The target is a bacterial acylphosphatase.

Target sequence: MTRAVEVRVTGEVQGVSFRAYAAREALRLGLVGWVRNEYDGSVLAHLEGPADAVERMLVWCRHGSPAARVHGIDVRDVAATGASDFRVAY

Starting minibinder sequence: MIKLSRAAKRLFEYGFNIFMLLIRRFLRYAKYYYGDSDDADYARAFAESLFHRYVSIGERLFPDF

Predicted complex (target, then binder):
Amino acid sequence: MTRAVEVRVTGEVQGVSFRAYAAREALRLGLVGWVRNEYDGSVLAHLEGPADAVERMLVWCRHGSPAARVHGIDVRDVAATGASDFRVAY
Amino acid sequence: MIKLSRAAKRLFEYGFNIFMLLIRRFLRYAKYYYGDSDDADYARAFAESLFHRYVSIGERLFPDF
């Protein structure tokens, strides 16, 4: 079953290669979508794929990249966009 | 010189997306030809090493990467 979510990751999550490691994890899990830095210091991501893969990615997001200090995540279900890859947005 | 630094950073960032697409295709190729063999394990480890090299370069050159 396909699930699509938007997740906002808060904490010390910018300038720690979060987006790059997120792209690697999404590739490992077979997810598509995107990830970007937000002006408020958070990281926002769109994750689309099998529901169990989305859940595993959300677990990953609570830990983040090696240098990240994740304080929390906010998740909302969204409509699937039919993305074909996973990209870092700049 | 600041213009060159910004251009280099932008190129490196867009290059990362292309790099990840190539890694994805490489790993699909490895899965198709090697299945669940030791060669497939080597392909995944190689892809991991290339990823870490790319990120390390980004972190060294661009503090906010």

Every structure here is computed, and every effect on binding is a prediction drawn from the modelled interface, not a measurement.

## Design 1

Problem: The binder takes lysine in place of Asn17, aspartate in place of Met20 and Glu48, and serine in place of Phe65. Does this disrupt its association with the target?

Solution: Yes, predicted association is severely disrupted. In the starting binder, which remains our reference, Asn17 hydrogen-bonds to the backbone of target Val88, Met20 rests against target Ala23, Arg24 and Leu27, Glu48 pairs with target Arg24 and Arg28, and Phe65 covers target Ala20. The variant cannot be placed reliably, and no single mutation can be blamed.

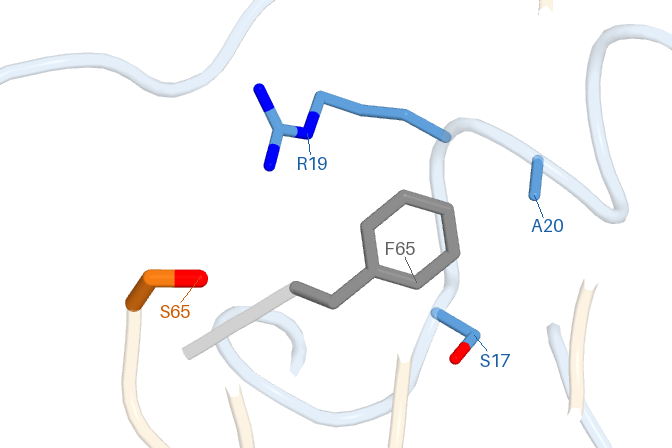
Serine (orange) in place of Phe65 (gray), overlaid on the earlier pose beside target Ser17, Arg19 and Ala20 (blue). Dashes in these pictures mark polar contacts in a single prediction; some don't hold up in repeat predictions, and the text doesn't count them.

## Design 2

Problem: A colleague expects poorer binding with alanine in place of Glu13, valine in place of Met20 and methionine in place of Glu48. Is that so?

Solution: Yes, predicted binding is far poorer, with no dependable pose. Valine may be too short to cover target Ala23 and Leu27, and methionine cannot form Glu48's salt bridges. Alanine also trims a residue that lay against target Tyr90.

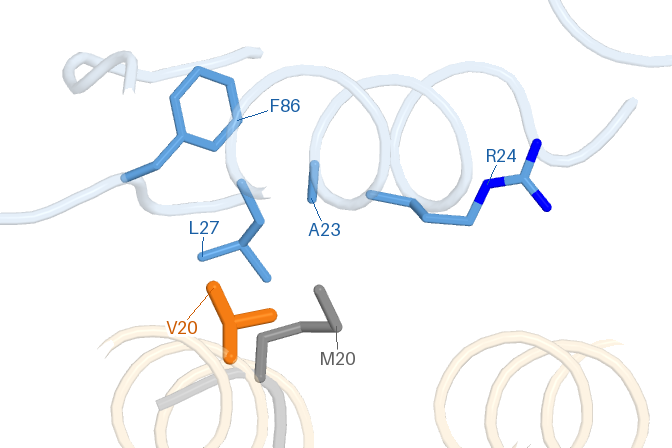
Valine in place of Met20, with target Ala23, Arg24, Leu27 and Phe86.

## Design 3

Problem: In which direction does aspartate in place of Arg25 push binding?

Solution: Upward, in the prediction, and this design becomes the reference. Neither side chain at this first-helix position keeps contact with the target, so contacts do not explain the gain. Reducing positive charge may suit a target surface rich in arginine.

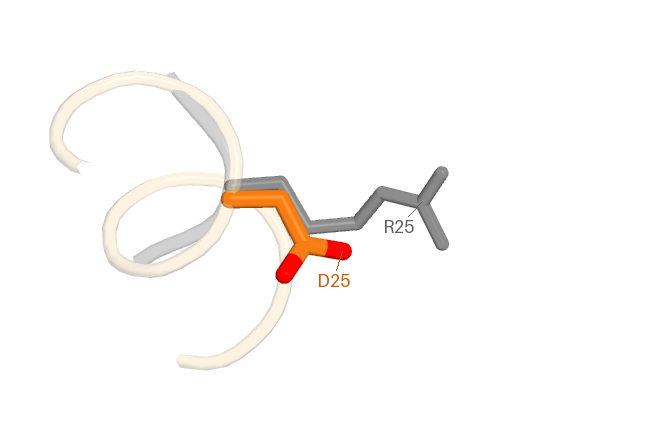
Aspartate in place of Arg25, with no target residue close enough to draw.

## Design 4

Problem: Does arginine in place of Lys3 disrupt association?

Solution: No, predicted association is essentially unaffected, and the reference keeps Lys3. One positive side chain replaces another near the start of the first helix, and neither engages the target steadily.

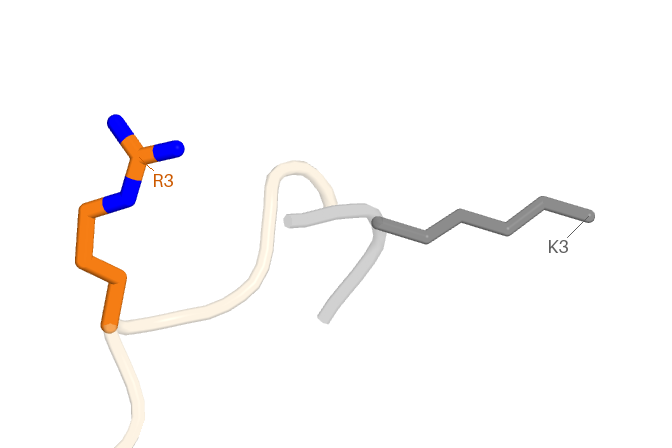
Arginine in place of Lys3, with the old binder overlaid on the new pose and no target residue nearby.

## Design 5

Problem: Would you agree that binding suffers with tryptophan in place of Phe16, proline in place of Asn17, methionine in place of Phe51 and tyrosine in place of His52?

Solution: Yes, predicted binding suffers greatly, and no convincing complex emerges. In the reference, both phenylalanines press against target Ala20, while His52 hydrogen-bonds to target Arg24. Proline probably distorts the first helix and cannot supply Asn17's hydrogen bond, though the other mutations may contribute.

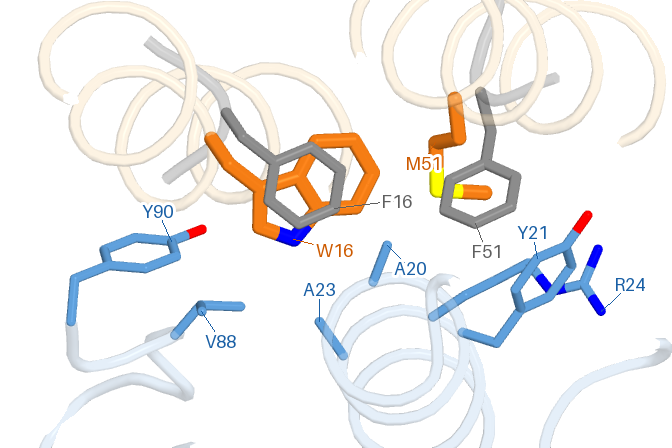
Tryptophan in place of Phe16 and methionine in place of Phe51, overlaid on the earlier pose near target Ala20, Tyr21 and Val88.

## Design 6

Problem: Which way does binding move with isoleucine in place of Leu11, arginine in place of Asp25, and aspartate in place of Tyr32 and Tyr42?

Solution: Downward, by prediction. None of these positions holds a target contact before or after. Restoring Arg25 undoes the earlier favorable mutation, which plausibly accounts for some of the decline.

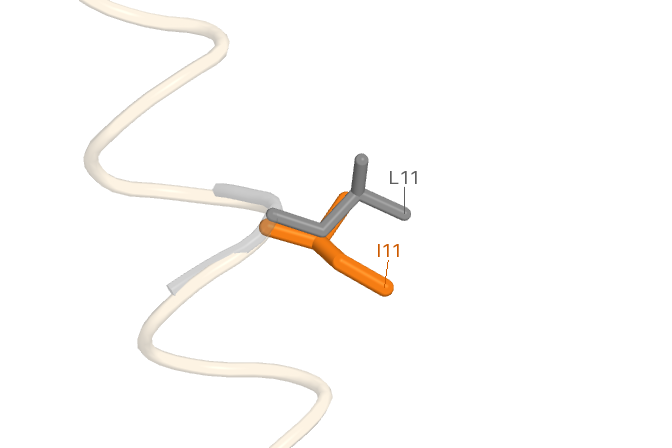
Isoleucine in place of Leu11, with no target residue within drawing range.

## Design 7

Problem: Do isoleucine in place of Leu11, arginine in place of Leu21 and aspartate in place of Glu59 disrupt association?

Solution: Yes, modelled association weakens. Leu21 leans on target Asp85, a contact arginine does not keep. The shorter Asp59 still hydrogen-bonds to target Ser17 but no longer nestles against it, and binder Phe65 also loses its packing there. Position 11 stays out of the interface.

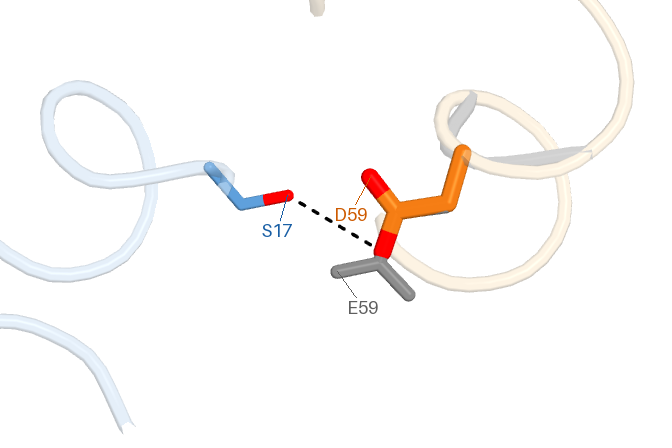
Aspartate in place of Glu59, beside target Ser17.

## Design 8

Problem: A colleague expects weaker binding from arginine in place of Leu21, serine in place of Arg24, aspartate in place of Glu59 and glycine in place of Pro63. What is your opinion?

Solution: The prediction agrees: binding is much weaker, and the pose is uncertain. Two mutations recur from the previous design. In addition, serine probably cannot reach target Leu27 as binder Arg24 does, and glycine may loosen the binder loop that grazes target Gly15.

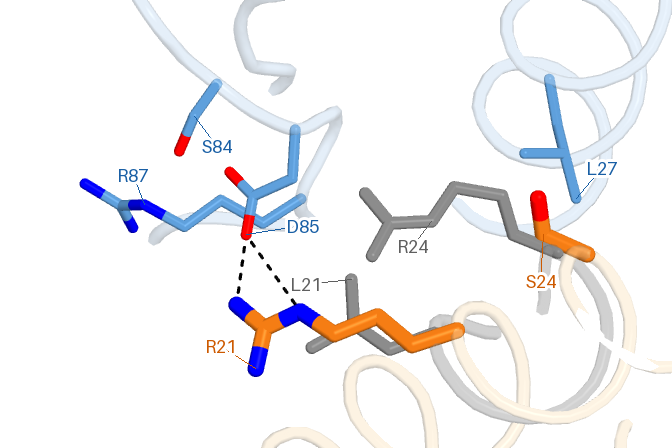
Arginine in place of Leu21 and serine in place of binder Arg24, with target Leu27, Ser84, Asp85 and Arg87.

## Design 9

Problem: In which direction do arginine in place of Tyr14 and lysine in place of Ile23 and Asp41 push binding?

Solution: Upward, as computed, and all three mutations join the reference. Positions 14 and 41 make no lasting target contact, while position 23 trades a glancing touch on target Leu27 for one on target Arg24. Binder Glu48 loses its salt bridge to target Arg28, and binder His52 loses its hold on target Tyr21 and Arg24. The contacts therefore leave the improvement unexplained.

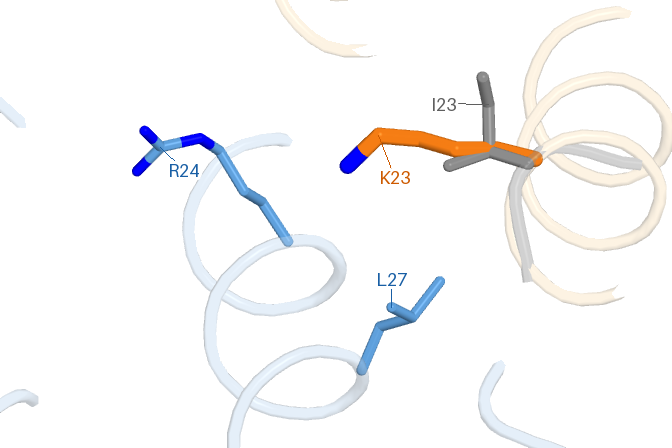
Lysine in place of Ile23, with target Arg24 and Leu27.

## Design 10

Problem: Does valine in place of Asn17 disrupt association?

Solution: Yes, predicted association drops sharply, leaving no trustworthy pose. Asn17 lies against target Arg87 and Val88 and hydrogen-bonds to the latter's backbone. Valine has no polar group for that bond, and its branched shape suits helices poorly. Because this mutation comes alone, it shows directly that the prediction depends on position 17.

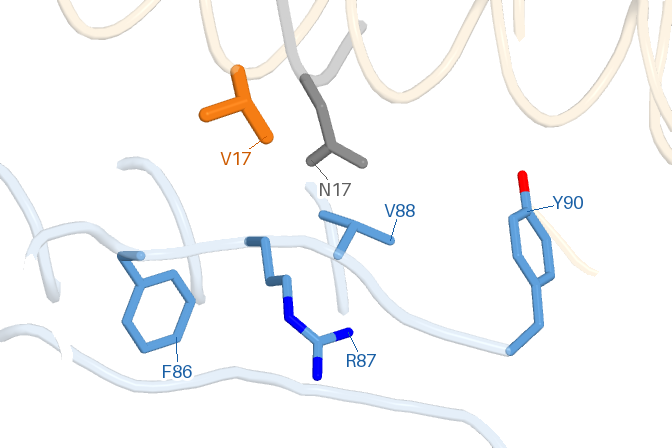
Valine in place of Asn17, with target Phe86, Arg87, Val88 and Tyr90.

## Design 11

Problem: Is it true that tyrosine in place of Asn17 and Phe51, methionine in place of Arg24 and tryptophan in place of Phe65 give poorer binding than the reference?

Solution: Yes, far poorer in the model, which cannot settle on a complex. Losing Asn17 might be enough. The larger rings may also crowd the places where Phe51 meets target Ala20, Tyr21 and Arg24, and where Phe65 makes backbone hydrogen bonds with target Val16 and Ser17.

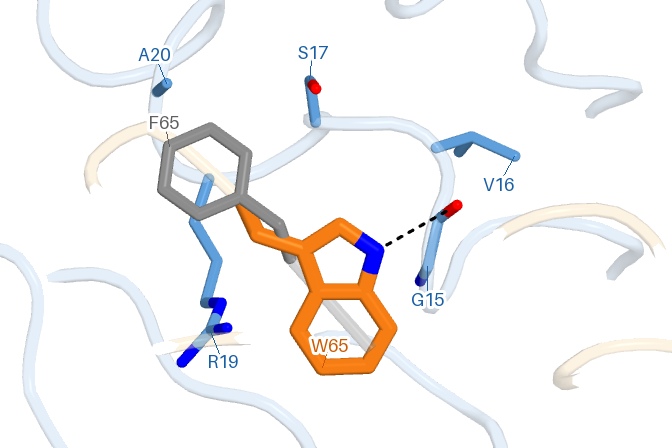
Tryptophan in place of Phe65, with target Gly15, Val16, Ser17, Arg19 and Ala20.

## Design 12

Problem: Where does binding go with tryptophan in place of Glu13, tyrosine in place of Phe51, isoleucine in place of Val55 and histidine in place of Asp64?

Solution: Steeply downward, by prediction. Trp13 and Ile55 now both reach target Ala20, while Tyr51 leaves target Ala20 and Tyr21 for Leu27. His64 lacks Asp64's backbone hydrogen bond to target Arg19. New contacts appear, including binder Met20 against target Phe86, but the rearranged interface apparently fits less well.

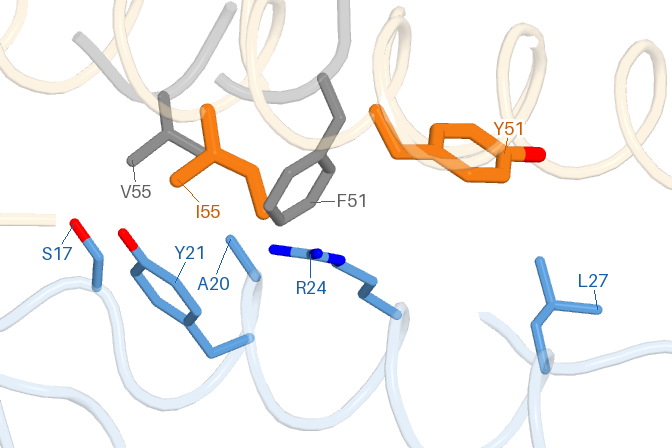
Tyrosine in place of Phe51 and isoleucine in place of Val55, with target Ala20, Tyr21, Arg24 and Leu27.

## Design 13

Problem: Do arginine in place of Glu13, alanine in place of Val55, aspartate in place of Glu59 and histidine in place of Phe65 disrupt association?

Solution: Yes, computed association is badly disrupted, and the binder's placement is unreliable. Smaller side chains at 55, 59 and 65 probably thin the packing on target Tyr21, Ser17 and Ala20. Arginine, replacing a glutamate beside target Tyr90, may also be repelled by target Arg19.

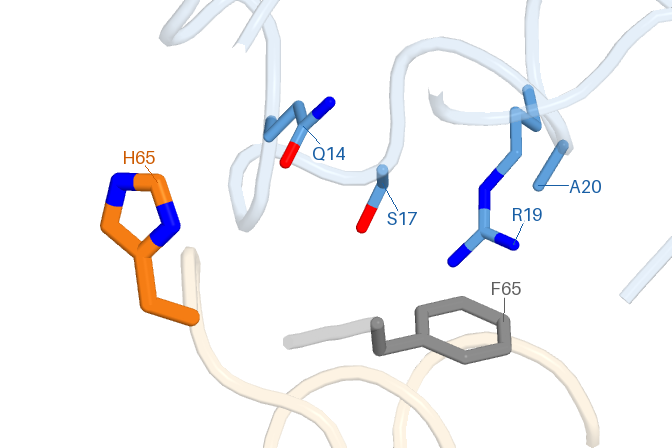
Histidine in place of Phe65, overlaid on the earlier pose with target Gln14, Ser17, Arg19 and Ala20.

## Design 14

Problem: A colleague thinks tyrosine in place of Glu13 and His52, with tryptophan in place of Val55, weakens binding. Do you?

Solution: The model sides with the colleague, predicting a large loss. Val55 sits on target Tyr21, whereas Trp55 lies against target Arg19, Ala20 and Val88. Tyr13 gains target Arg19 and Val88, and Tyr52 settles on target Tyr21, but binder Phe51, Glu59 and Asp64 give up contacts. The bulky tryptophan may be displacing its neighbors, although it is not tested alone.

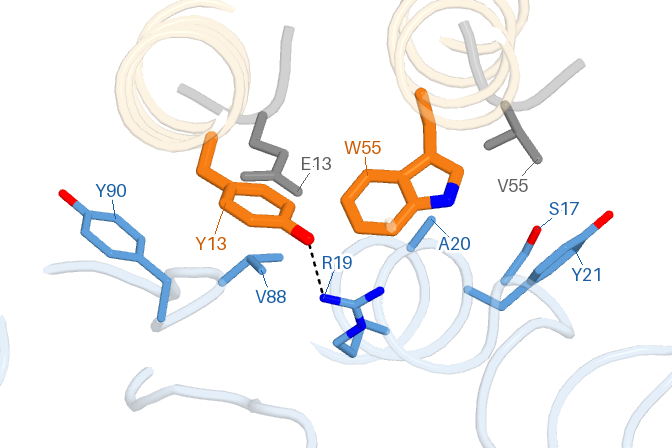
Tryptophan in place of Val55 and tyrosine in place of Glu13, with target Arg19, Ala20, Tyr21, Val88 and Tyr90.

## Design 15

Problem: In which direction do leucine in place of Asn17, valine in place of Arg24 and tyrosine in place of Pro63 push binding?

Solution: Far downward in the prediction, with no credible pose. Leucine is close to asparagine in size but cannot hydrogen-bond to target Val88, again suggesting that the amide matters. The other mutations, beside target Leu27 and Gly15, may add to the loss.

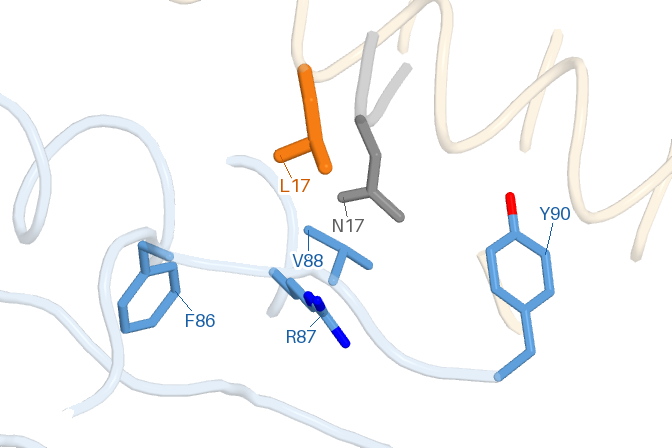
Leucine in place of Asn17, with target Phe86, Arg87, Val88 and Tyr90.

## Design 16

Problem: Do leucine in place of Lys9, tyrosine in place of Glu13, glycine in place of Ala40 and arginine in place of Ser49 disrupt association?

Solution: No, predicted association is strongly promoted, and this design becomes the reference. Glu13 meets only target Tyr90, whereas Tyr13 spreads across target Arg19, Val88 and Tyr90. Leu9 newly brushes target Arg19 and Tyr90, while positions 40 and 49 stay clear. Binder Arg10 and Lys23 gain packing on target Tyr90 and Leu27 respectively, although Lys23 nears the like-charged target Arg24 and binder Phe65 loses its backbone bond with target Ser17.

An aromatic ring suits the broad surfaces of arginine and tyrosine, making Tyr13 a plausible contributor. It is not isolated, however, and it also appears in design 14, so any benefit depends on its neighbors.

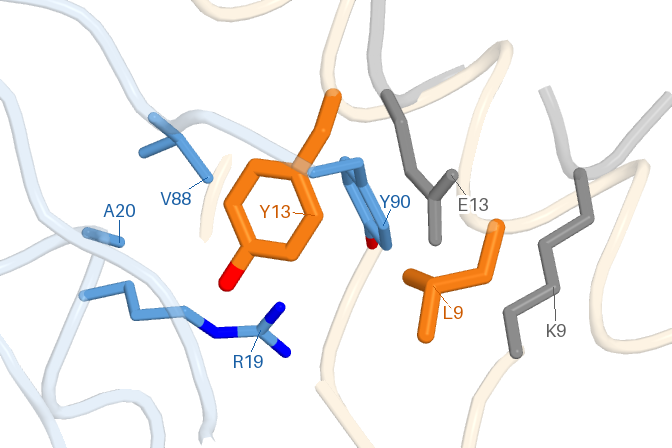
Tyrosine in place of Glu13 and leucine in place of Lys9, with target Arg19, Ala20, Val88 and Tyr90.

## Design 17

Problem: Is binding poorer, as a colleague suspects, with valine in place of Leu9, serine in place of Glu48 and aspartate in place of Glu59?

Solution: Yes, predicted binding is much poorer, and no clear bound arrangement remains. Serine cannot reproduce Glu48's salt bridge with target Arg24, and aspartate has less reach toward target Ser17. Leu9 only skims the target, so the glutamates seem the likelier losses.

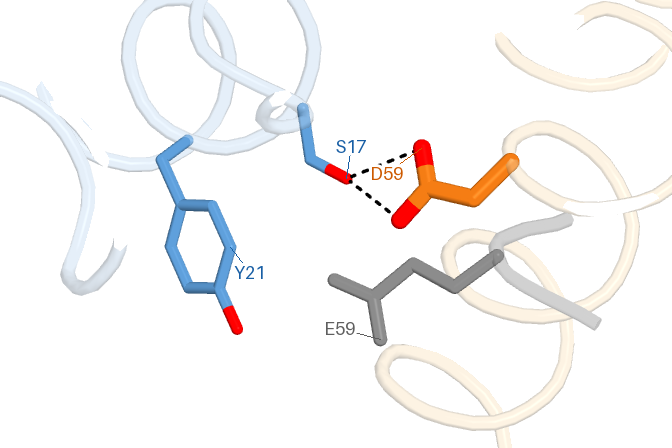
Aspartate in place of Glu59, with target Ser17 and Tyr21.

## Design 18

Problem: Which way do tyrosine in place of Lys23, tryptophan in place of Arg24 and glutamate in place of Phe51 push binding?

Solution: Sharply downward, according to the model, which finds no secure pose. Binder Lys23 and Arg24 both rest on target Leu27, and the arginine hydrogen-bonds to the backbone of target Ser84. Glutamate puts a charge where Phe51 covers target Ala20 and Tyr21, which is probably costly even with target Arg24 nearby.

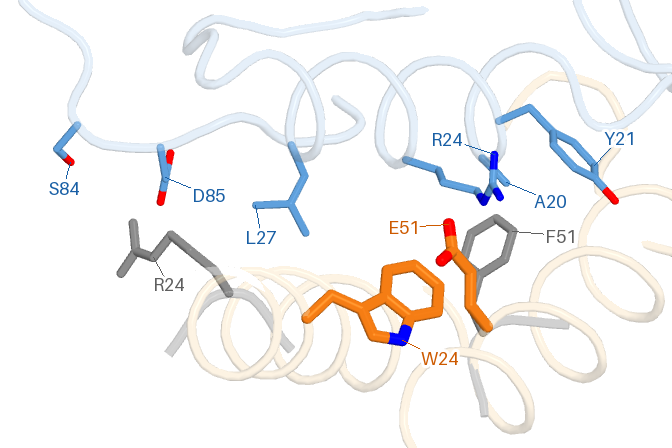
Glutamate in place of Phe51 and tryptophan in place of binder Arg24, overlaid on the earlier pose with target Ala20, Tyr21, Arg24, Leu27 and Ser84.

## What the predictions favor

The best design overall is design 16, predicted to bind far better than the start. It carries Asp25 from design 3; Arg14, Lys23 and Lys41 from design 9; and its own Leu9, Tyr13, Gly40 and Arg49.

Final sequence: MIKLSRAALRLFYRGFNIFMLLKRDFLRYAKYYYGDSDDGKYARAFAERLFHRYVSIGERLFPDF

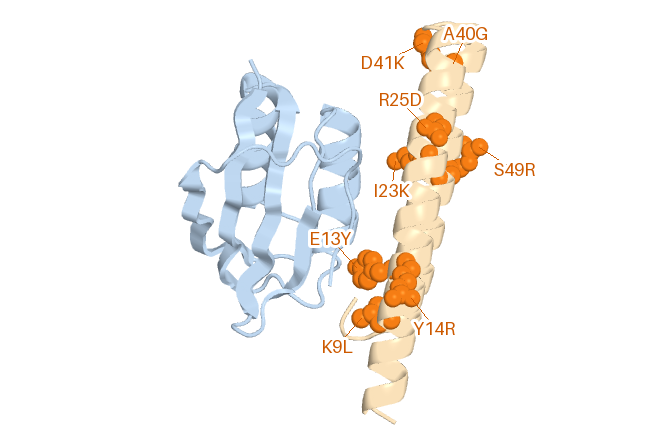
The whole final complex, with the target pale blue, the binder pale orange and side chains that differ from the start as orange spheres.

The predictions favor a hydrophobic center, with binder Phe16, Met20, Phe51 and Val55 covering the target helix from Ala20 to Leu27. Beside it, the clearest preference is for asparagine at binder position 17, bonded to the backbone of target Val88. Tyrosine at binder position 13, in suitable company, extends the packing across target Arg19, Val88 and Tyr90.

Around the edge, they favor long glutamates at binder positions 48 and 59 for target Arg24 and Ser17, binder Arg24 against target Leu27 and Ser84, and binder Asp64 and Phe65 near target Arg19. These preferences rest on grouped mutations, so each is less certain.

The predictions discourage replacing Asn17, shortening the glutamates, and adding charge or bulk to the hydrophobic center. They do leave room for gains away from the interface, as binder Asp25 shows.